# Mutating a minibinder against a cyanobacterial response regulator domain

The binder covered a mostly hydrophobic surface formed by one face of a helix and a neighboring proline-containing loop. This surface belongs to a response regulatory domain-containing protein from Cyanophyceae. All structures and outcomes here were computed, and none was checked by experiment.

Target sequence: MPSQRLLCVLLIEYVDDIRAILRFSLETLSGWQVITATPDQDWLALAQQESPDVILLDDQSNSSEILAQLKADAQTHDIPALCLVARDRLTDQLQLQRDGAAVVVAKPFDPIVLVATISALVESHVQDTNS

Starting binder, 81 residues: MSLIEELAKLPTPKAFSTLLKRMLIAGFMINEKTAYRIMDLLGEALGEKMADKYSPEEFEEIHEEALEEFYEFLEERRKQQ

Folding the sequences together gives this model.
């Protein structure tokens, strides 16, 4: 039963075509707002300004650095992060989780399941922050 | 140019198959159920009410044409692996 409020997702993805497809797919399947950045842009400032409900990182060599910066910043450290990784990089999963990733999802993934996973992550996070 | 603006320049079956192909490349798993849902949602985003523009038969033909092209694409990727 989808009574979830409109979520805001910050998607960090370097490849223009993949970024557009991920944004479109999430917006279309969920109705959420998806804002985007590349790793080369000031995505931290965007996260501070927009206060997204979740940060989505796609298969990037600097994901650990991005996670560390998000978790070190007082304005963004409570925003849960979900990382998408190629199947041959699943050995990085434990390191990404230690760096602050709340969920790591392997490619290929079902887009409907991804939407449900994001929704569950945000619901769980909100309940944890409510006393 | 937005993805919707780009896809709107294509004939509808080609727009559908193109989106499915790009989603697969981006890492999505696309089964038949998901493909139909995505095609319906893209049709709405293009500002086309499928029932208002196409007969039920044309609608079915558009989906079948898009899926056929997508399945050919999947087969070609499998051969390259």
């Amino acid at each position: 039963m989808p009574s979830q409020r409109l979520l805001c997702v910050l998607l960090i993805e370097y490849v223009d075509d993949i970024r557009a497809i991920l944004r479109f797919s999430l917006e279309t399947l969920s109705g959420w707002q998806v804002i985007t950045a590349t790793p080369d842009q000031d995505w931290l400032a965007l996260a501070q300004q927009e206060s997204p409900d979740v940060i989505l990182l796609d298969d990037q060599s600097n994901s650990s650095e991005i996670l560390a910066q998000l978790k070190a910043d007082a304005q963004t450290h409570d925003i849960p992060a979900l990382c998408l990784v190629a199947r041959d990089r699943l050995t990085d999963q434990l390191q990404l989780q230690r760096d602050g990733a709340a969920v790591v999802v392997a490619k290929p993934f079902d887009p409907i399941v991804l939407v449900a996973t994001i929704s569950a992550l945000v619901e769980s996070h909100v309940q944890d922050t409510n006393s | 140019m937005s993805l919707i603006e780009e896809l709107a320049k294509l004939p509808t079956p080609k727009a559908f198959s193109t989106l499915l192909k790009r989603m697969l490349i981006a890492g999505f798993m696309i089964n038949e159920k998901t493909a139909y849902r995505i095609m319906d949602l893209l049709g709405e985003a293009l500002g086309e009410k499928m029932a208002d523009k196409y007969s039920p038969e044309e609608f079915e033909e558009i989906h079948e044409e898009a899926l056929e092209e997508f399945y050919e694409f999947l087969e070609e990727r499998r051969k390259q692996q």

At the start, the binder's first two helices lay against target I21 and F24, and its third reached target T28 and L29. The binder loop containing G27, F28 and M29 met target P108, F109 and P111. Mutations always refer to the binder, and each trial was built on and compared with the running best.

## Trial 1: R22Y+M23N+L41W

R22Y+M23N+L41W was predicted to be very harmful. In the binder's second helix, R22 had touched target I21, and M23 target I21 and P111. In the third, L41 had met target T28 and L29. The variant could not be placed reliably. A polar asparagine on hydrophobic surface or an oversized tryptophan might have been responsible, but neither was isolated.

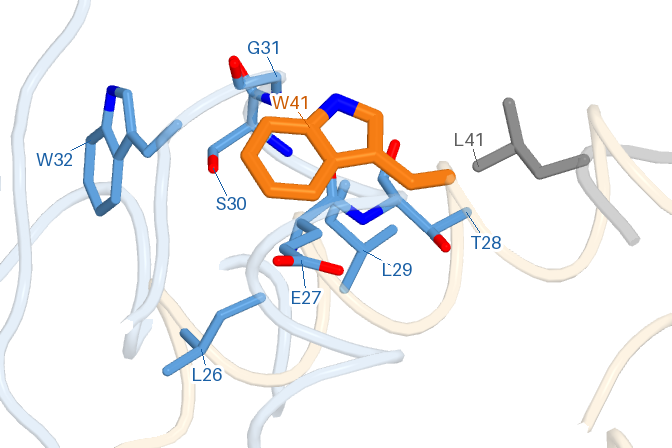
L41W near target T28 and L29, laid onto the earlier pose, with the old side chain gray, the new one orange and target residues blue. Here and below, any dashes link polar atoms that lie close in one sampled model; the text counts only contacts that most of the models share.

## Trial 2: I4M+M23K+L41M

I4M+M23K+L41M ranked far lower than the starting design, with no dependable binding geometry. First-helix I4 had rested on target F24. Both new methionines preserved hydrophobic character, whereas K23 introduced a charge where the binder had met target I21 and P111. That made lysine a plausible but unproven cause.

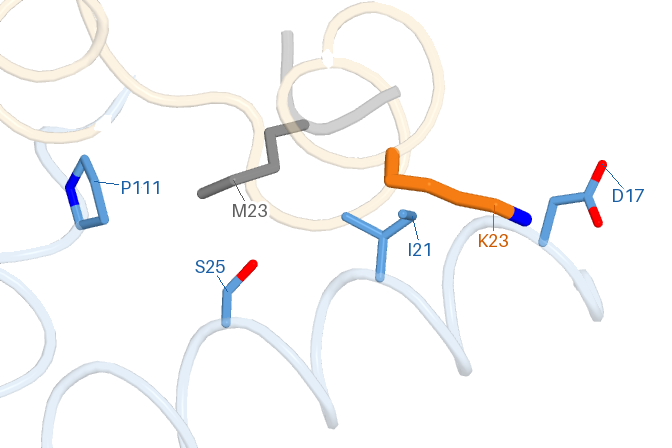
M23K laid onto the earlier pose, near target D17, I21 and P111.

## Trial 3: F28M

F28M was predicted to weaken binding sharply. The loop's F28 had reached target I21, L22, S25, F109 and P111, bridging both parts of the site. With methionine, the binder's placement became uncertain, suggesting that this particular design relied on the broad, rigid ring.

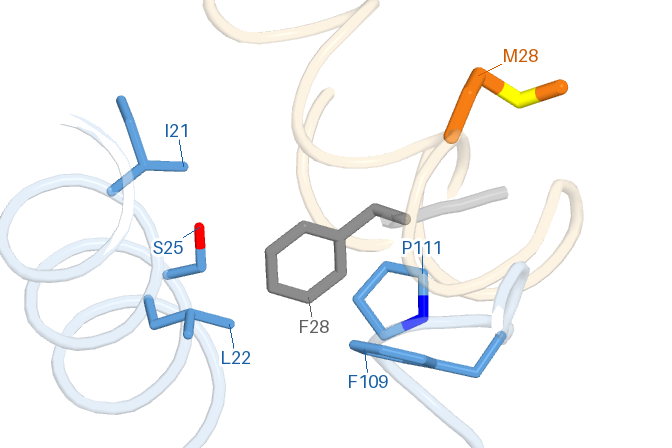
F28M laid onto the earlier pose, among target I21, L22, S25, F109 and P111.

## Trial 4: R22M

R22M ranked much lower and left no trustworthy model of the complex. R22 had leaned on target I21, a contact that methionine could in principle also make, so the contacts did not explain the loss.

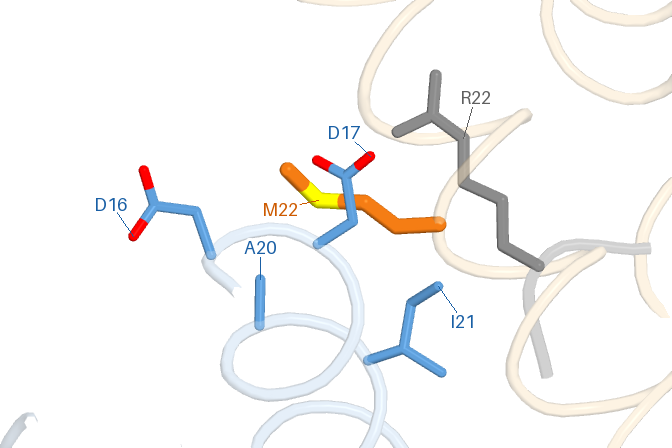
R22M beside target D17, A20 and I21.

## Trial 5: L3F+I4V+R37I

L3F+I4V+R37I was predicted to be harmless, but offered no gain and was not kept. F3 retained the leucine's contacts with target I21 and F24, and V4 still met target F24. In the third helix, position 37 traded target L29 for I112. The first helix apparently had room for hydrophobic side chains of different sizes.

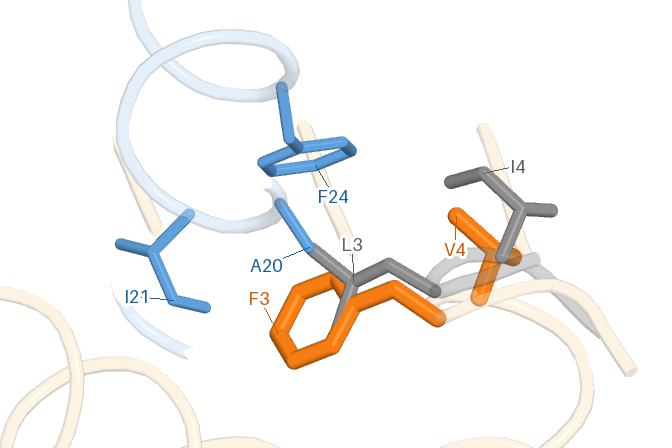
L3F+I4V near target A20, I21 and F24.

## Trial 6: L19F

L19F ranked lower. In the second helix, L19 had touched target F24, and F19 reached target I21 as well. The added contact brought no predicted benefit, perhaps because the ring crowded a surface that binder L3 already covered.

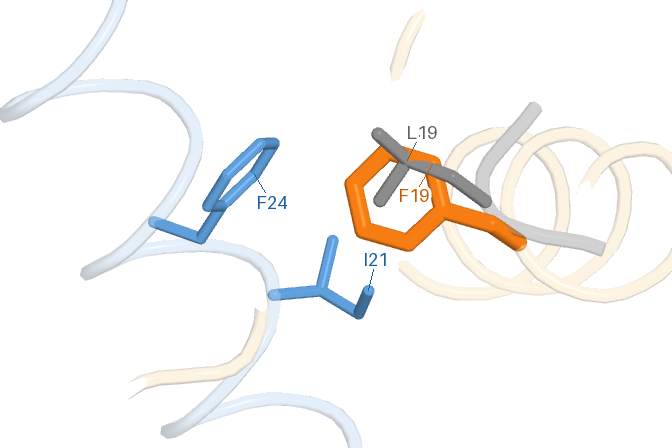
L19F beside target I21 and F24.

## Trial 7: G27Q

A large weakening of binding was predicted for G27Q. The loop's G27 had formed a backbone hydrogen bond with target F109, and the variant had no reliable placement. Glycine permits close approach and unusual backbone angles, either of which a side chain might have prevented.

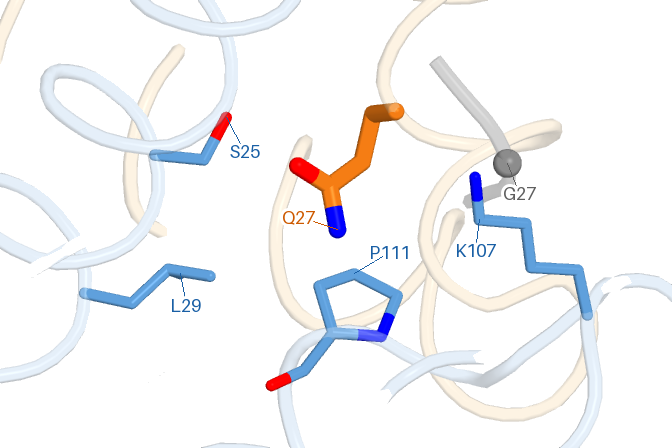
G27Q laid onto the earlier pose, near target S25, K107 and P111.

## Trial 8: R37N

R37N left the ranking essentially unchanged and was set aside. R37 had touched target L29, whereas the shorter asparagine made no persistent contact. That interaction seemed to contribute little to the starting design.

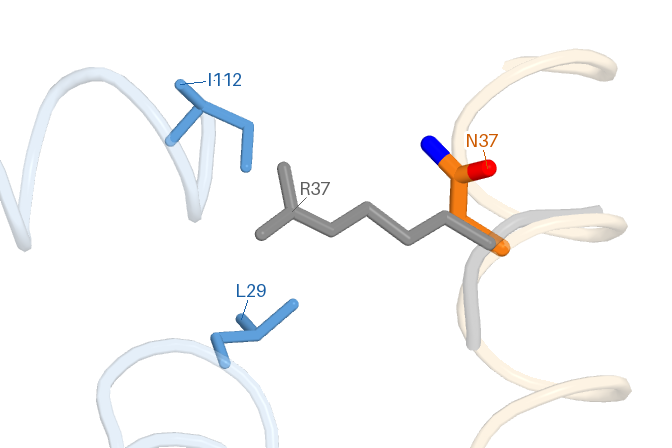
R37N near target L29 and I112.

## Trial 9: I4W+F28D+M29L

I4W+F28D+M29L was predicted to be harmful, and its docking was uncertain. I4 had met target F24, F28 the hydrophobic cluster around target L22 and F109, and M29 target P108 and F109. Burying an aspartate in that cluster would probably be costly, though the other two mutations could have contributed.

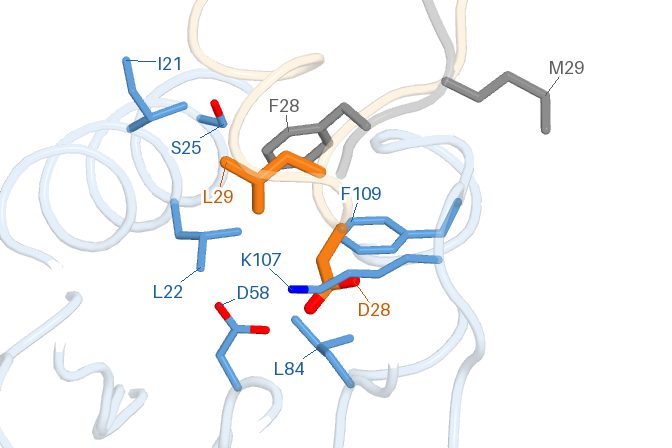
F28D+M29L laid onto the earlier pose, near target I21, L22, S25 and F109.

## Trial 10: L41G

L41G was predicted to strengthen binding greatly and became the running best. L41 had pressed against target T28 and L29, while G41 only grazed target F24 and T28. Elsewhere, binder I38 gained contacts with target S25 and T28, and binder R37 formed a hydrogen bond to the backbone of target L29.

Glycine usually destabilizes a helix, but removing the leucine may have let this one settle closer to the target. The earlier tryptophan and methionine variants had both retained bulk here, consistent with that reading, although they carried other mutations too.

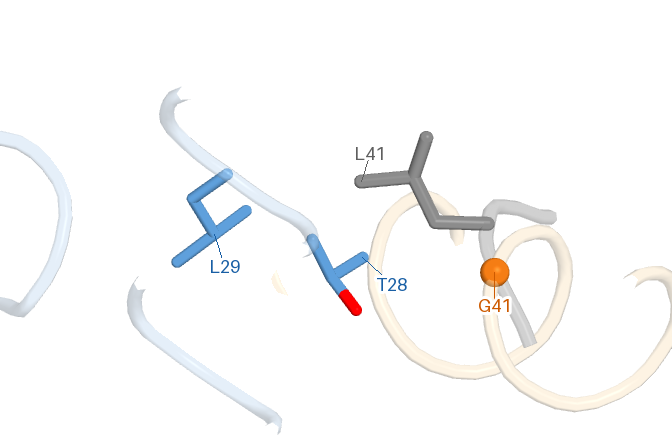
L41G beside target T28 and L29.

## Trial 11: I38Y

I38Y ranked far below the L41G design. Third-helix I38 had fitted against target S25, T28 and L29, but Y38 met target P111 instead, and the binder shifted. Binder R22 gained a contact with target D17, and binder R37 met target I112 and formed a salt bridge with target D110. Meanwhile, binder L3 lost target A20, I21 and F24. The tyrosine was probably too large for the isoleucine's space.

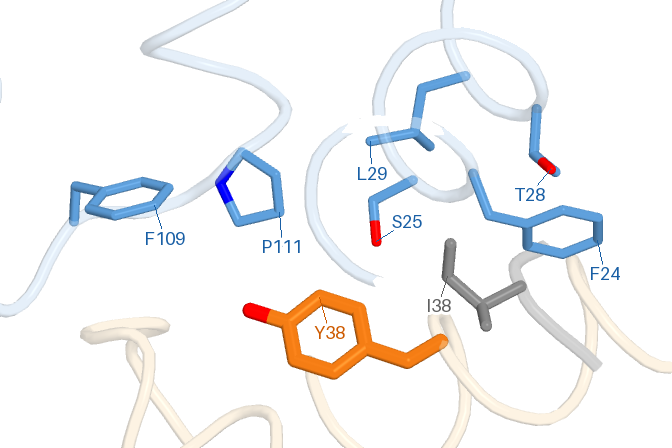
I38Y with target S25, T28, L29 and P111.

## Trial 12: R22M+M29Y+L42K

R22M+M29Y+L42K was predicted to be strongly harmful and gave no credible complex. In the running best, R22 had a salt bridge with target D17 besides touching I21. M29 lay against target P108 and F109, and third-helix L42 against target F24. Methionine could not keep the salt bridge, and lysine put a charge near an aromatic ring's hydrophobic surroundings, but the individual effects were unresolved.

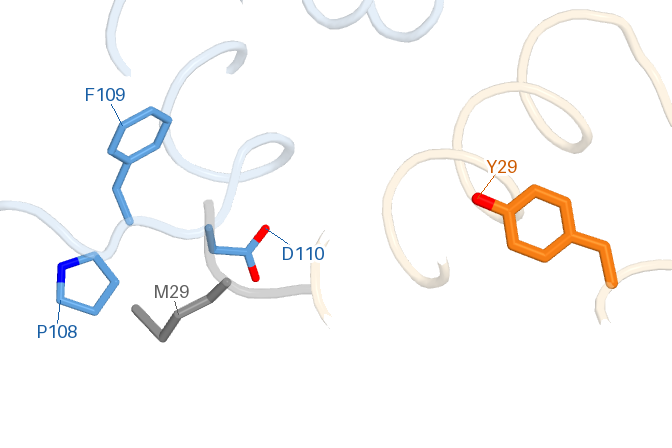
M29Y laid onto the earlier pose, near target P108, F109 and D110.

## Trial 13: E5D+F28M+M29R

E5D+F28M+M29R ranked higher, and all three mutations joined L41G in the running best. Position 5, in the first helix, had no lasting target contact before or after. M28 kept the phenylalanine's contacts with target L22, S25, F109 and P111 and also reached I21. R29 retained the backbone hydrogen bond with target F109 and replaced the methionine's packing with a hydrogen bond to the backbone of target P108.

No single mutation could be credited. Since F28M alone had ranked far lower in the starting design, its effect appeared to depend on the surrounding sequence.

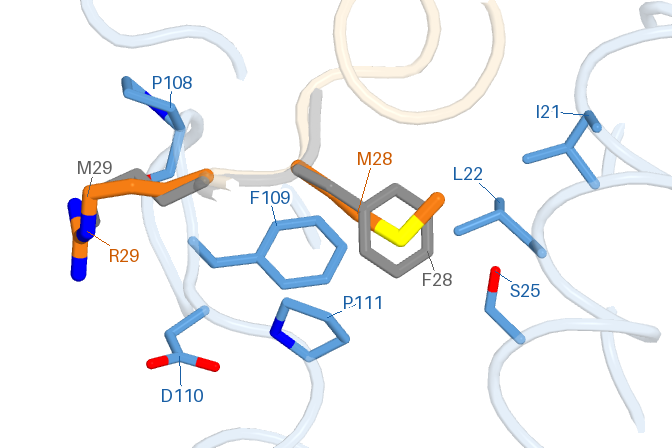
F28M+M29R with target I21, L22, S25, P108, F109 and P111.

## Trial 14: I38Y

On the updated running best, I38Y was predicted to weaken binding severely. This time Y38 hydrogen-bonded to target S25 and touched S25, L29 and P111, but lost the isoleucine's contact with target T28. Even a new hydrogen bond apparently could not compensate for an ill-fitting ring.

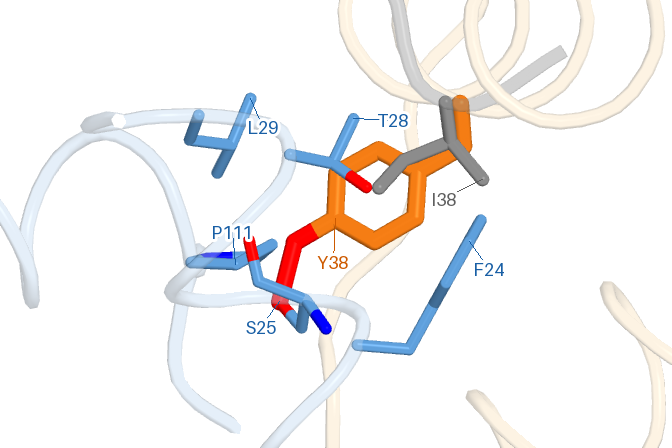
I38Y among target S25, T28, L29 and P111.

## Trial 15: G27L+R37N+A45G

G27L+R37N+A45G ranked far lower, with no well-defined binding position. G27 had hydrogen-bonded to the backbone of target F109, R37 to that of target L29, and third-helix A45 had only brushed target F24. Given the earlier G27Q result, losing the loop glycine was the likeliest cause, though it was not isolated here.

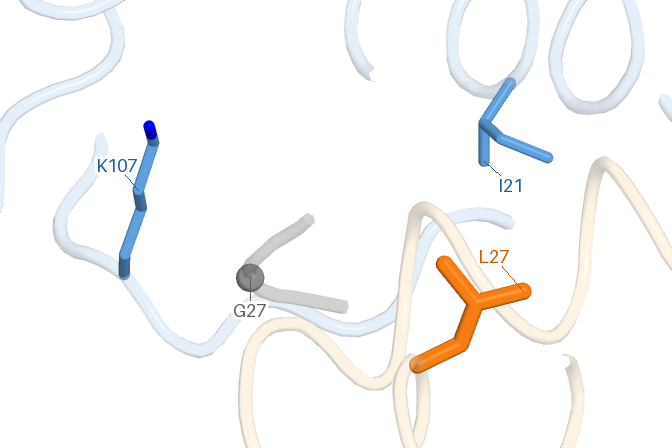
G27L laid onto the earlier pose, near target I21 and K107.

## Trial 16: E68K

E68K was predicted to be harmless and was not adopted. Neither side chain at this fourth-helix position made sustained contact with the target, which probably explained why reversing the charge mattered so little.

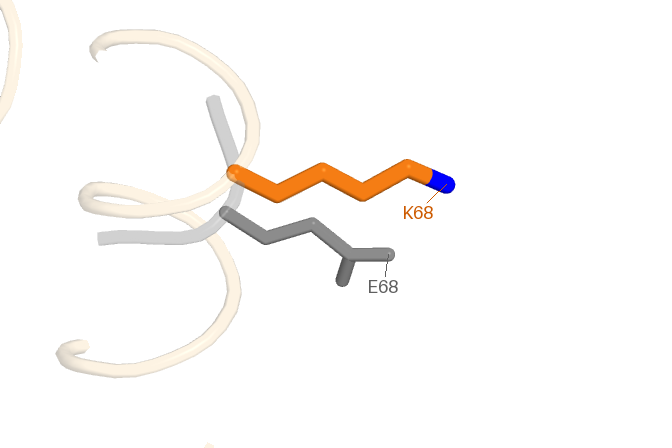
E68K, with no target residue close enough to be drawn.

## Trial 17: L24V

L24V was predicted to be helpful and was carried forward. Neither leucine nor valine at this second-helix position consistently touched the target, so the contacts did not account for the gain. The smaller side chain may have adjusted the binder's own packing near the binding loop.

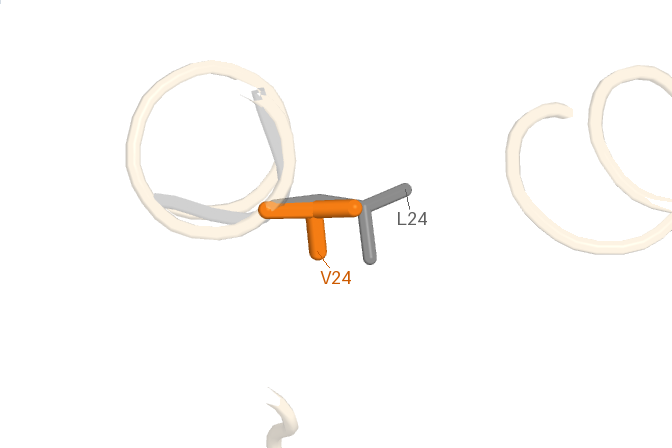
L24V, with no target residue near enough to appear.

## Trial 18: R37L

R37L ranked about level with the running best, so arginine stayed. Leucine kept the contact with target L29 but gave up the hydrogen bond to its backbone. That bond therefore seemed dispensable.

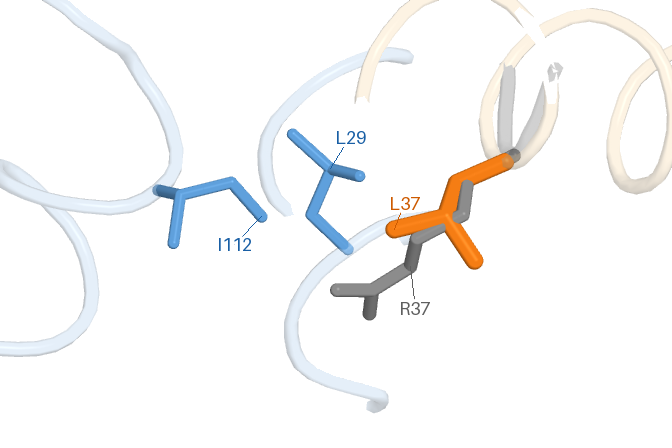
R37L near target L29 and I112.

## Trial 19: R22Y

R22Y had little predicted effect on binding and was not retained. Tyrosine rested on target I21 as arginine had. A positive charge was evidently not required here in this design, and the earlier loss with R22M remained unexplained.

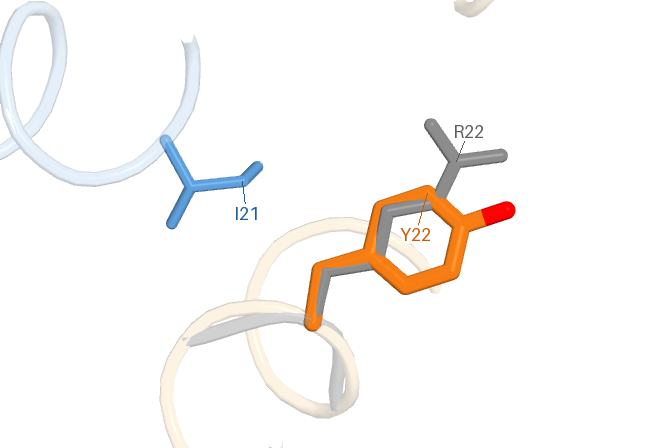
R22Y beside target I21.

## The overall best design

The best design carried E5D+L24V+F28M+M29R+L41G. It ranked far higher than the start, and its interface was modeled with confidence.

Final binder: MSLIDELAKLPTPKAFSTLLKRMVIAGMRINEKTAYRIMDGLGEALGEKMADKYSPEEFEEIHEEALEEFYEFLEERRKQQ

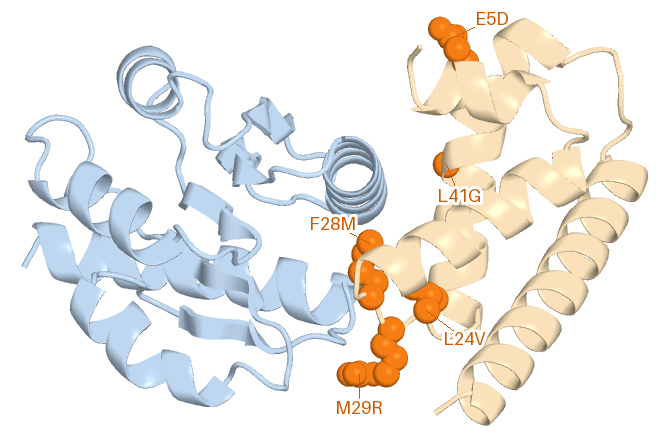
The whole final complex, with the target pale blue, the binder pale orange and the side chains that differ from the start as orange spheres.

## What this target wants from a binder

The predictions favored hydrophobic cover for the target helix. Binder L3, I4, L19 and L42 surrounded target F24, while L3, R22 and M23 covered target I21. Positions 3 and 4 tolerated other hydrophobic residues in combination, but position 19 did better with leucine than phenylalanine. Position 22 accepted arginine or, in the improved design, tyrosine. Methionine at 22 and polar residues at 23 appeared only in lower-ranking variants, the latter always alongside other mutations.

In the loop, the models favored glycine at 27 and backbone hydrogen bonds from positions 27 and 29 to target F109. Position 28 suited a hydrophobic side chain reaching target L22, S25, F109 and P111. Methionine served there in the design that also had R29, beside target P108, and G41.

Along the third helix, the predictions favored a close fit to target S25, T28 and L29, with isoleucine at 38 and glycine at 41, while position 37 was permissive. They argued most clearly against adding a side chain at 27, placing tyrosine at 38 or leaving a bulky residue at 41.